The surface covered by the binder lay along helices and a connecting loop of serine--tRNA ligase from a Marine Group I thaumarchaeote, possibly a single domain of the enzyme. It mixed hydrophobic side chains with lysines and acidic residues. Every structure here was computed, and every judgment of binding came from a prediction, not a measurement.

Target sequence: MKNRQRKNLRRQGAIERIEPTIEKYEKILPAEKELLKLMRKEKDLPPNNIPMMEKKIKQFEKKLERAKNTLENTKANLNG

Starting nanobody (VHH): EVQLVESGGGLVQAGGSLRLSCVASGINFKYDTLAWYRQPPGNERDWVATIYQKITAYADSVKGRFTVSRDNAKNTLYLQMNSLEPEDTATYYCWDDDNEIWGQGTLVTVSS

This is the structural model for those sequences.
Amino acid sequence: MKNRQRKNLRRQGAIERIEPTIEKYEKILPAEKELLKLMRKEKDLPPNNIPMMEKKIKQFEKKLERAKNTLENTKANLNG
Amino acid sequence: EVQLVESGGGLVQAGGSLRLSCVASGINFKYDTLAWYRQPPGNERDWVATIYQKITAYADSVKGRFTVSRDNAKNTLYLQMNSLEPEDTATYYCWDDDNEIWGQGTLVTVSS
Repeated sequence: MKNRQRKNLRRQGAIERIEPTIEKYEKILPAEKELLKLMRKEKDLPPNNIPMMEKKIKQFEKKLERAKNTLENTKANLNG
Repeated sequence: EVQLVESGGGLVQAGGSLRLSCVASGINFKYDTLAWYRQPPGNERDWVATIYQKITAYADSVKGRFTVSRDNAKNTLYLQMNSLEPEDTATYYCWDDDNEIWGQGTLVTVSS
């Protein structure tokens, strides 16, 4: 009972840290994708700016996916 | 120490204008992607505008009324807000994509 309670407290603490991260990337990613669309239309943009922005968006998407997977796994183990 | 500090918020009548500023210290954000977000009371933080170099993007709700700009010599990001509506009431936050940091926010209250 006490070991299960300690594990659940640590898992709840992890959830509280993970959820703000998910919210952050979910709010930021649509704005980043809109910017990328406009960058692709701009003729005067240095040519490496597009691949750099695409890479940044992919990194944010990976961070979001990892955070969602971690959240789901942590919630599934809660009380377990 | 890297910090973003917003200012320029306040109480304004509907139809009025405000200009927000965000000053960075401890970094040079000349090449960074910078943005404004806002959080209405009791609601989630929503995107307002983004600037990267000369390219700007806006949420539909603010297009034509708000203008994002920056002065790289002053390391400052601006948001010019015109034709303000009560629905624009929110705490406005500066965001730097590349450093992944928020400012502390500045409150804008638009009264009818």

Residues are numbered sequentially along each chain, without an antibody numbering scheme. Each trial mutated the best design so far and was compared with it.

## Trial 1: Q53→E

In this binder, Q53→E was predicted to leave binding about the same. The CDR2 glutamine had only grazed the target's L45, P46 and N49, and glutamate grazed N49 alone. The new charge found no partner, and Q53 stayed.

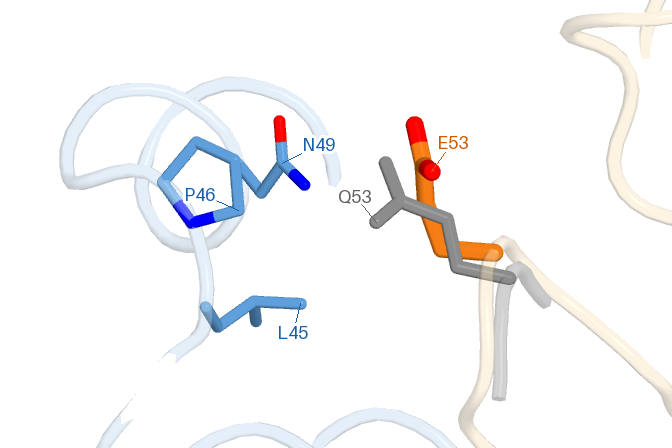
Q53→E near the target's L45, P46 and N49, with the old side chain gray, the new one orange and target residues blue. Each close-up shows one of several predicted models, with close polar atoms joined by dashes; the text goes by what most predictions agree on, which may be fewer bonds.

## Trial 2: T33→D and D98→Y

When T33→D and D98→Y were introduced, predicted binding declined. In CDR1, aspartate replaced threonine's hydrogen bond to the target's K56 with a salt bridge, but put a negative charge near the target's E32. In CDR3, tyrosine gave up D98's salt bridge to K56 and made no steady contact. Either change could have been responsible, and both were dropped.

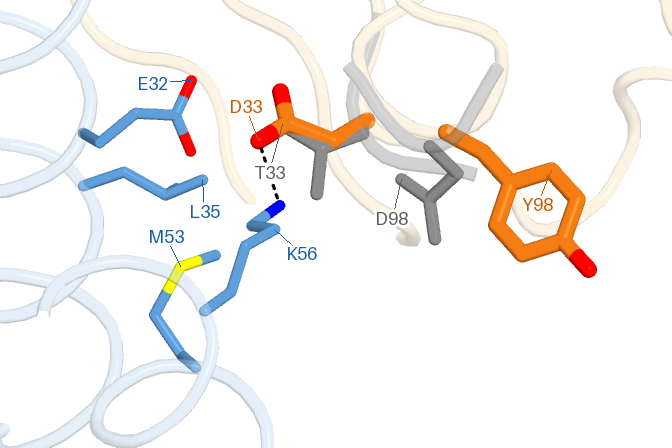
T33→D and D98→Y with the target's E32, L35, M53 and K56.

## Trial 3: I55→V

The computed verdict on I55→V was improved binding. Both side chains at this CDR2 position lay against the target's L35, L38, M39, E42 and L45, a largely hydrophobic patch. Valine covered it with one carbon fewer, and the binder's T50 gained contact with L35, perhaps through slightly closer seating. V55 was carried forward.

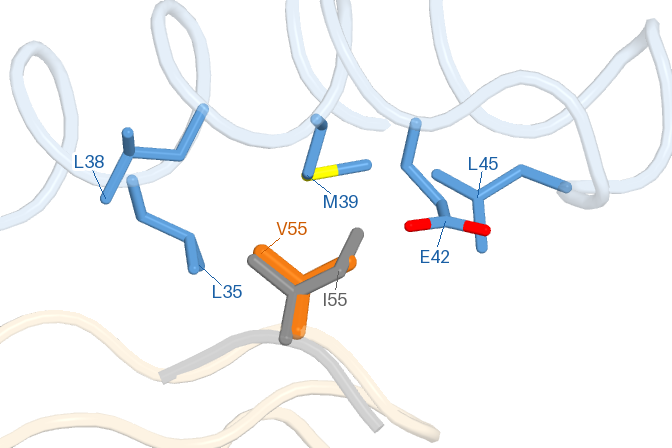
I55→V among the target's L35, L38, M39, E42 and L45.

## Trial 4: T56→V

Modelling T56→V suggested better binding. This CDR2 position only skimmed the target's L38, before and after. Nearby, the binder's A57 gained contact with the target's E34, while T50 lost contact with the target's L35 and Q53 lost a hydrogen bond to its N49. These shifts did not clearly explain the gain. V56 was kept.

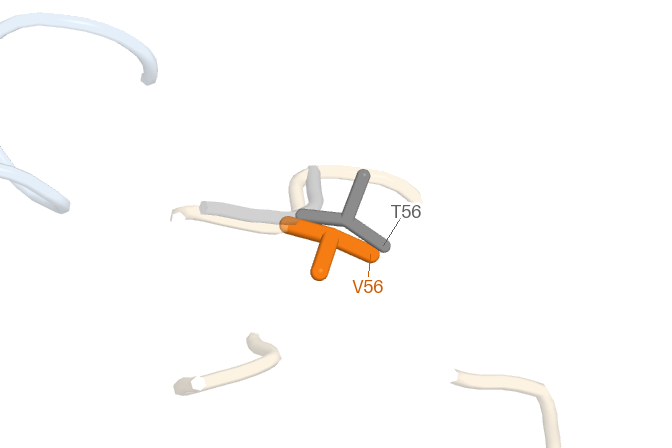
T56→V, with no target residue close enough to be drawn.

## Trial 5: V55→I and D97→E

Per the model, V55→I with D97→E moved binding downward. Isoleucine touched the same target residues as valine. In CDR3, glutamate kept aspartate's salt bridge to the target's K56 and contact with F60, but now pressed against the like-charged E32. The binder's E100 also lost contact with F60. Charge repulsion was a plausible cause, though the pair left blame unassigned. Neither was kept.

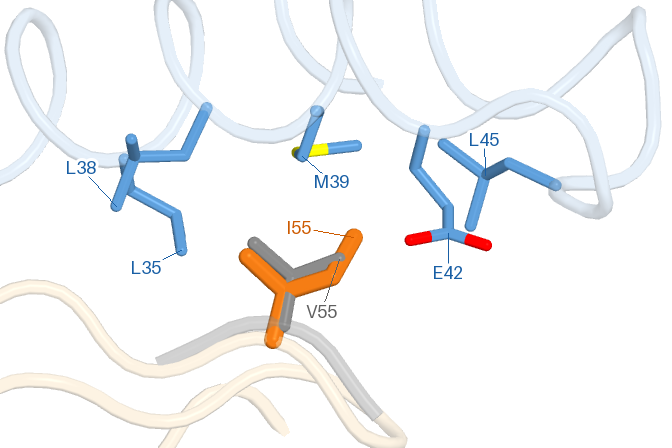
V55→I beside the target's L35, L38, M39, E42 and L45.

## Trial 6: Q53→K

In this binder, Q53→K made no appreciable difference to predicted binding. Lysine preserved glutamine's contact with the target's L45 and added a hydrogen bond to N49. With both charges now tolerated, the position appeared permissive. The best design so far retained Q53.

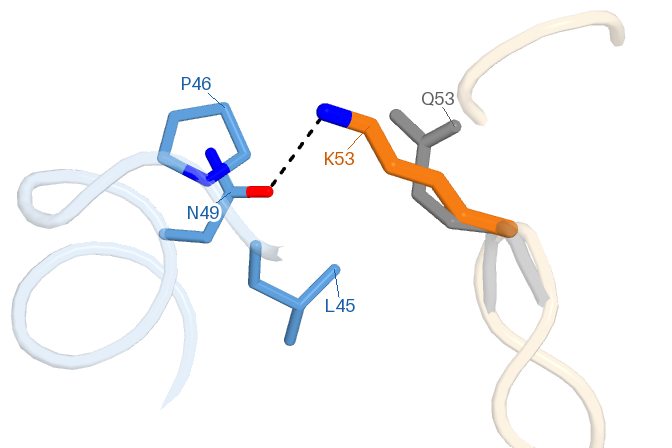
Q53→K near the target's L45, P46 and N49.

## Trial 7: T50→D

With T50→D introduced, predicted binding fell sharply. The CDR2 threonine had sat just at the edge of contact with the target's A31, E32 and L35. The variant could not be placed reliably, so its contacts were unknown. A carboxylate there would probably have been shielded from water beside hydrophobic groups and another acid. T50 stayed.

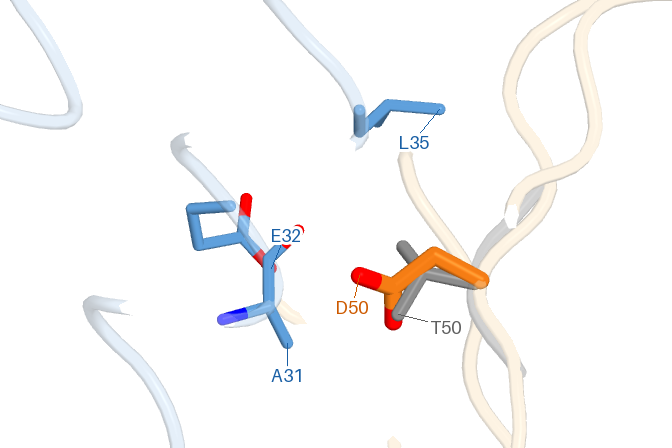
T50→D laid onto the earlier design's pose, beside the target's A31, E32 and L35.

## Trial 8: E100→Y

The computed verdict on E100→Y was essentially unchanged binding. The CDR3 glutamate had formed salt bridges with the target's K24 and K63, hydrogen-bonded to Y25 and touched F60. Tyrosine lost the polar bonds and rested against F60 and K63. Its broad ring may have compensated, but E100 was retained.

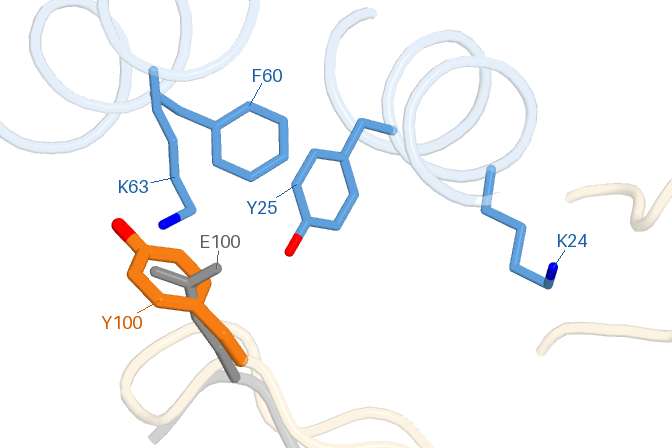
E100→Y with the target's K24, Y25, F60 and K63.

## Trial 9: K54→Y

Modelling K54→Y suggested much the same binding. The CDR2 lysine had lain against the target's loop residues E42 and D44, forming a salt bridge with D44. Tyrosine instead touched E42 and L45, hydrogen-bonding to E42 and the L45 backbone. The loop seemed to accept either arrangement, and K54 stayed.

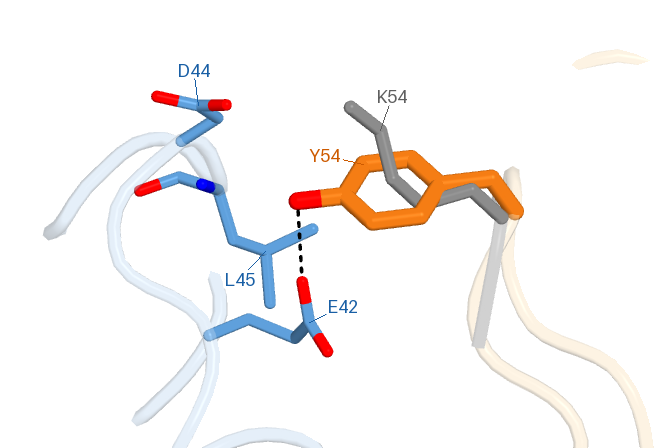
K54→Y beside the target's E42, D44 and L45.

## Trial 10: Q53→K and D97→S

Per the model, Q53→K with D97→S moved binding upward. Lysine again touched the target's L45 and hydrogen-bonded to N49. D97 had formed a salt bridge with the target's K56 at the price of sitting near E32, whereas serine hydrogen-bonded to both. The binder's T50 also regained contact with the target's L35.

Since Q53→K alone had been neutral on the same background, serine was the likelier source of the gain. A small, uncharged hydroxyl can donate and accept hydrogen bonds, which suits a site between opposite charges. Both mutations were carried forward.

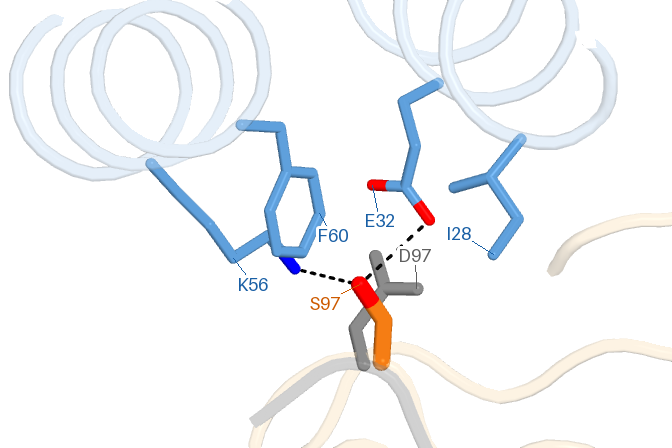
D97→S with the target's I28, E32, K56 and F60.

## Trial 11: V55→W

In this binder, V55→W reduced predicted binding. Tryptophan kept contact with the target's M39, E42 and L45, reached P46 and N49, and hydrogen-bonded to E42, but left L35 and L38. The binder's T50 lost L35 too, and its framework D46 lost a salt bridge to the target's K27. The ring was probably too bulky to sit where valine had, so V55 stayed.

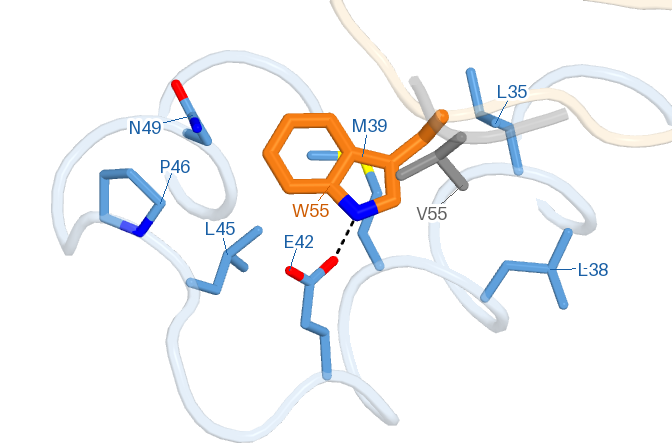
V55→W with the target's L35, L38, M39, E42, L45, P46 and N49.

## Trial 12: T50→V

When T50→V was introduced, predicted binding held roughly level. Valine, similar in shape to threonine, kept contact with the target's L35 and added A31. Elsewhere, the binder's D46 and W95 lost their contacts with the target's K27 and K24, respectively. The hydroxyl appeared dispensable, but T50 was retained.

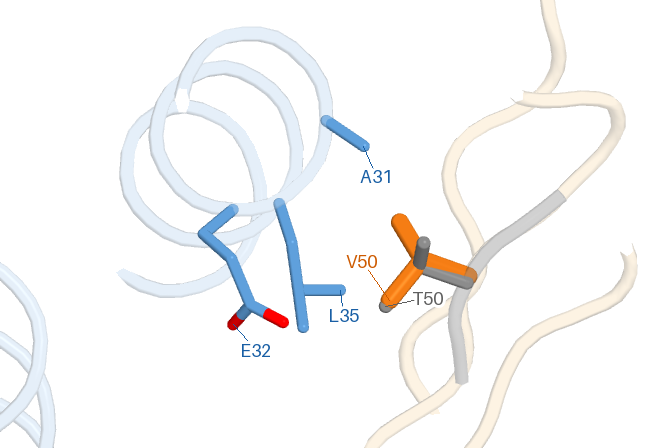
T50→V beside the target's A31, E32 and L35.

## Trial 13: S97→H

The computed verdict on S97→H was reduced binding. Histidine kept a hydrogen bond to the target's E32 and lay against E32, K56 and F60, but lost serine's hydrogen bond to K56. The binder's T33 also lost its bond to that lysine. The added bulk seemed to disturb a small polar network, and S97 stayed.

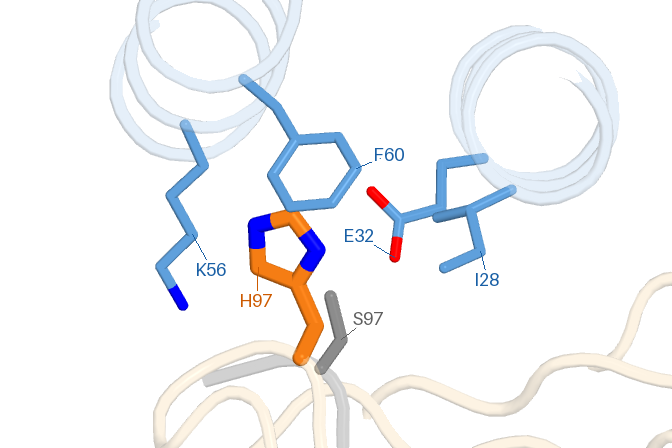
S97→H with the target's I28, E32, K56 and F60.

## Trial 14: W95→K

Modelling W95→K suggested far poorer binding. The CDR3 tryptophan had rested against the target's K24 and I28, and the lysine variant yielded no dependable pose. Removing a broad hydrophobic surface and placing a positive charge near K24 could both have contributed. W95 was retained.

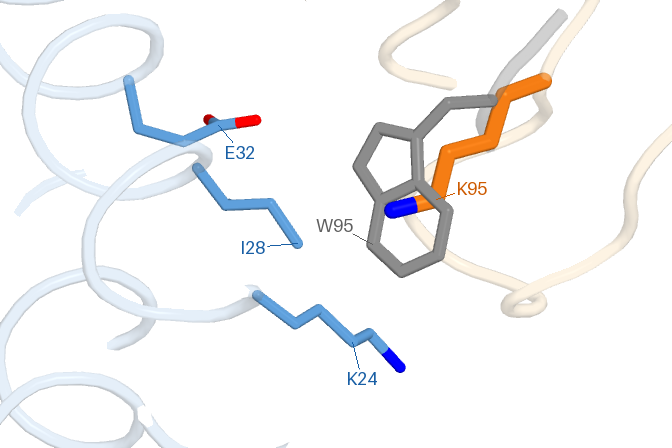
W95→K near the target's K24, I28 and E32.

## Trial 15: V55→I

Per the model, V55→I moved binding neither clearly up nor down. Isoleucine again matched valine's contacts with the target's L35, L38, M39, E42 and L45, although the binder's K54 lost its salt bridge to the target's D44. Valine's earlier advantage thus seemed to depend on the surrounding sequence. The result also cast more suspicion on D97→E in trial 5, albeit from a different background. V55 stayed.

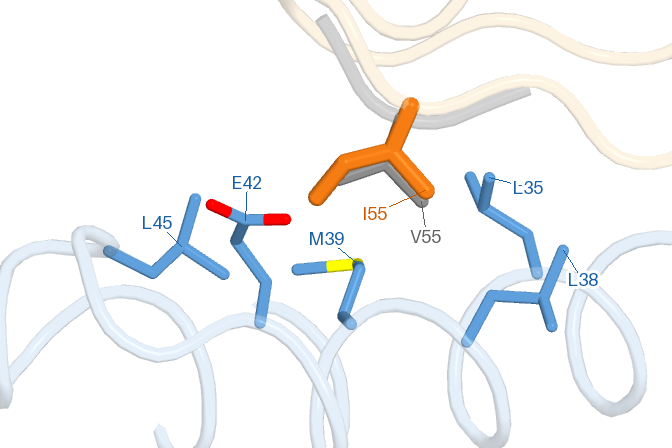
V55→I among the target's L35, L38, M39, E42 and L45.

## Trial 16: S97→V

In this binder, S97→V weakened predicted binding. Valine touched the target's E32 and F60 but could not replace serine's hydrogen bonds to E32 and K56. The binder's T33 again lost its bond to K56. Nonpolar contact appeared a poor substitute between these charges, and S97 was kept.

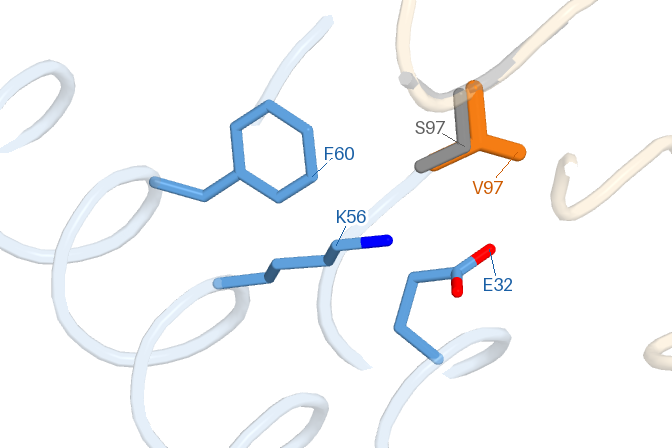
S97→V with the target's E32, K56 and F60.

## Trial 17: T50→S and S97→Q

With T50→S and S97→Q introduced, predicted binding dropped. Serine at 50 preserved contact with the target's L35. Glutamine, though polar, lay against the target's E32 and F60 without making either of S97's hydrogen bonds, and the binder's T33 lost its bond to the target's K56. This resembled the histidine and valine results, but neither mutation was tested alone. Both were discarded.

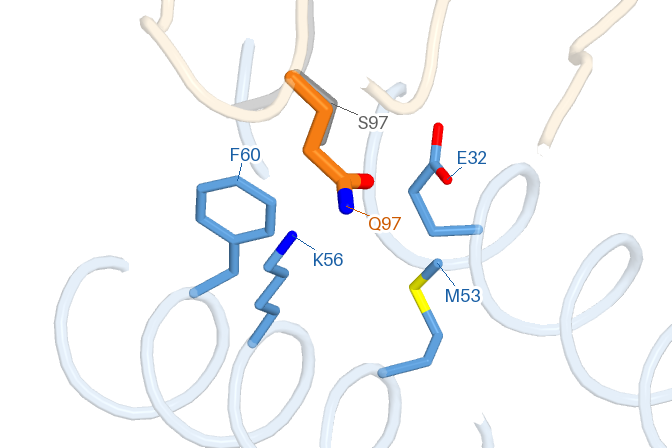
S97→Q with the target's E32, M53, K56 and F60.

## Trial 18: S97→D and E100→D

The computed verdict on S97→D with E100→D was poorer binding. D97 restored the salt bridge to the target's K56, along with the like-charge approach to E32. The shorter acid at 100 kept a salt bridge to the target's K24 but no longer reached Y25, F60 or K63. Both changes could have cost something, and neither was kept.

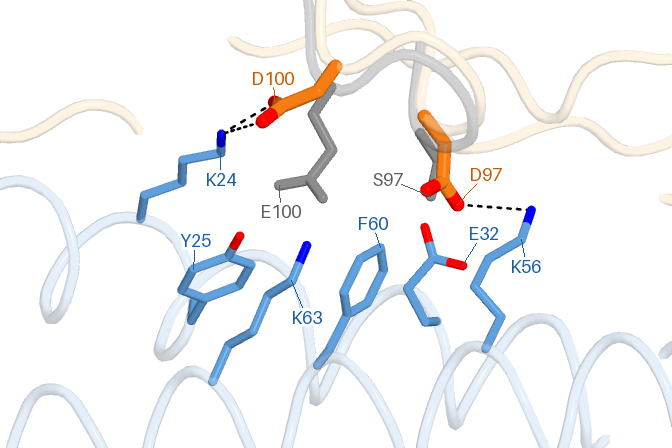
S97→D and E100→D with the target's K24, Y25, E32, K56, F60 and K63.

## Trial 19: Y52→F

Modelling Y52→F suggested little change in binding. The CDR2 tyrosine had touched the target's M39 and N49 and hydrogen-bonded to N49. Phenylalanine lost that bond, kept both contacts and added the target's M52. The hydroxyl therefore seemed optional, though Y52 stayed.

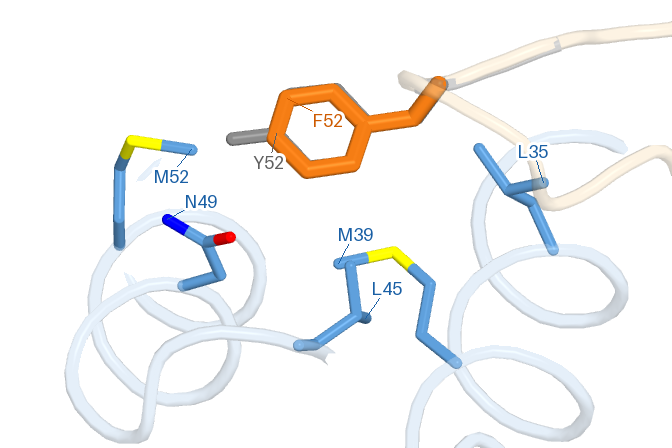
Y52→F with the target's L35, M39, L45, N49 and M52.

## The resulting design

The best design overall came from trial 10 and carried Q53→K, I55→V, T56→V and D97→S. It had a confidently modelled interface and was predicted to bind far better than the starting nanobody.

Final sequence: EVQLVESGGGLVQAGGSLRLSCVASGINFKYDTLAWYRQPPGNERDWVATIYKKVVAYADSVKGRFTVSRDNAKNTLYLQMNSLEPEDTATYYCWDSDNEIWGQGTLVTVSS

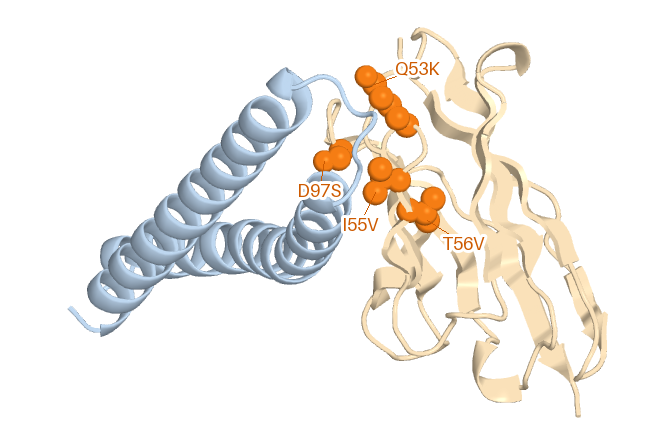
The final complex, with the target pale blue, the binder pale orange and side chains that differ from the start as orange spheres.

## What this target wants

The predictions favored hydrophobic cover along the helical face. The binder's W95 lay over the target's K24 and I28, and valine or isoleucine at 55 suited the patch around L35, L38 and M39. Binder position 50 accepted threonine or valine, and 52 accepted tyrosine or phenylalanine. Valine was preferred to threonine at 56, for unclear reasons. The framework also contributed, through residues never varied: Y37 met the target's I28, W47 met A31 and E34, and E44 and D46 paired with K27.

Between the target's E32 and K56, the predictions favored a small, neutral hydrogen-bonding residue, serine at binder position 97, with T33 and D98 also holding K56. Binder positions 53, 54 and 100 were more accommodating, accepting charged or uncharged side chains, with tyrosine serving at the latter two.

The predictions argued most strongly against aspartate at binder position 50 and lysine at 95. They also disfavored tryptophan at 55, and every tested design that replaced S97, whether with an acidic, nonpolar or larger polar side chain, was predicted to bind less well.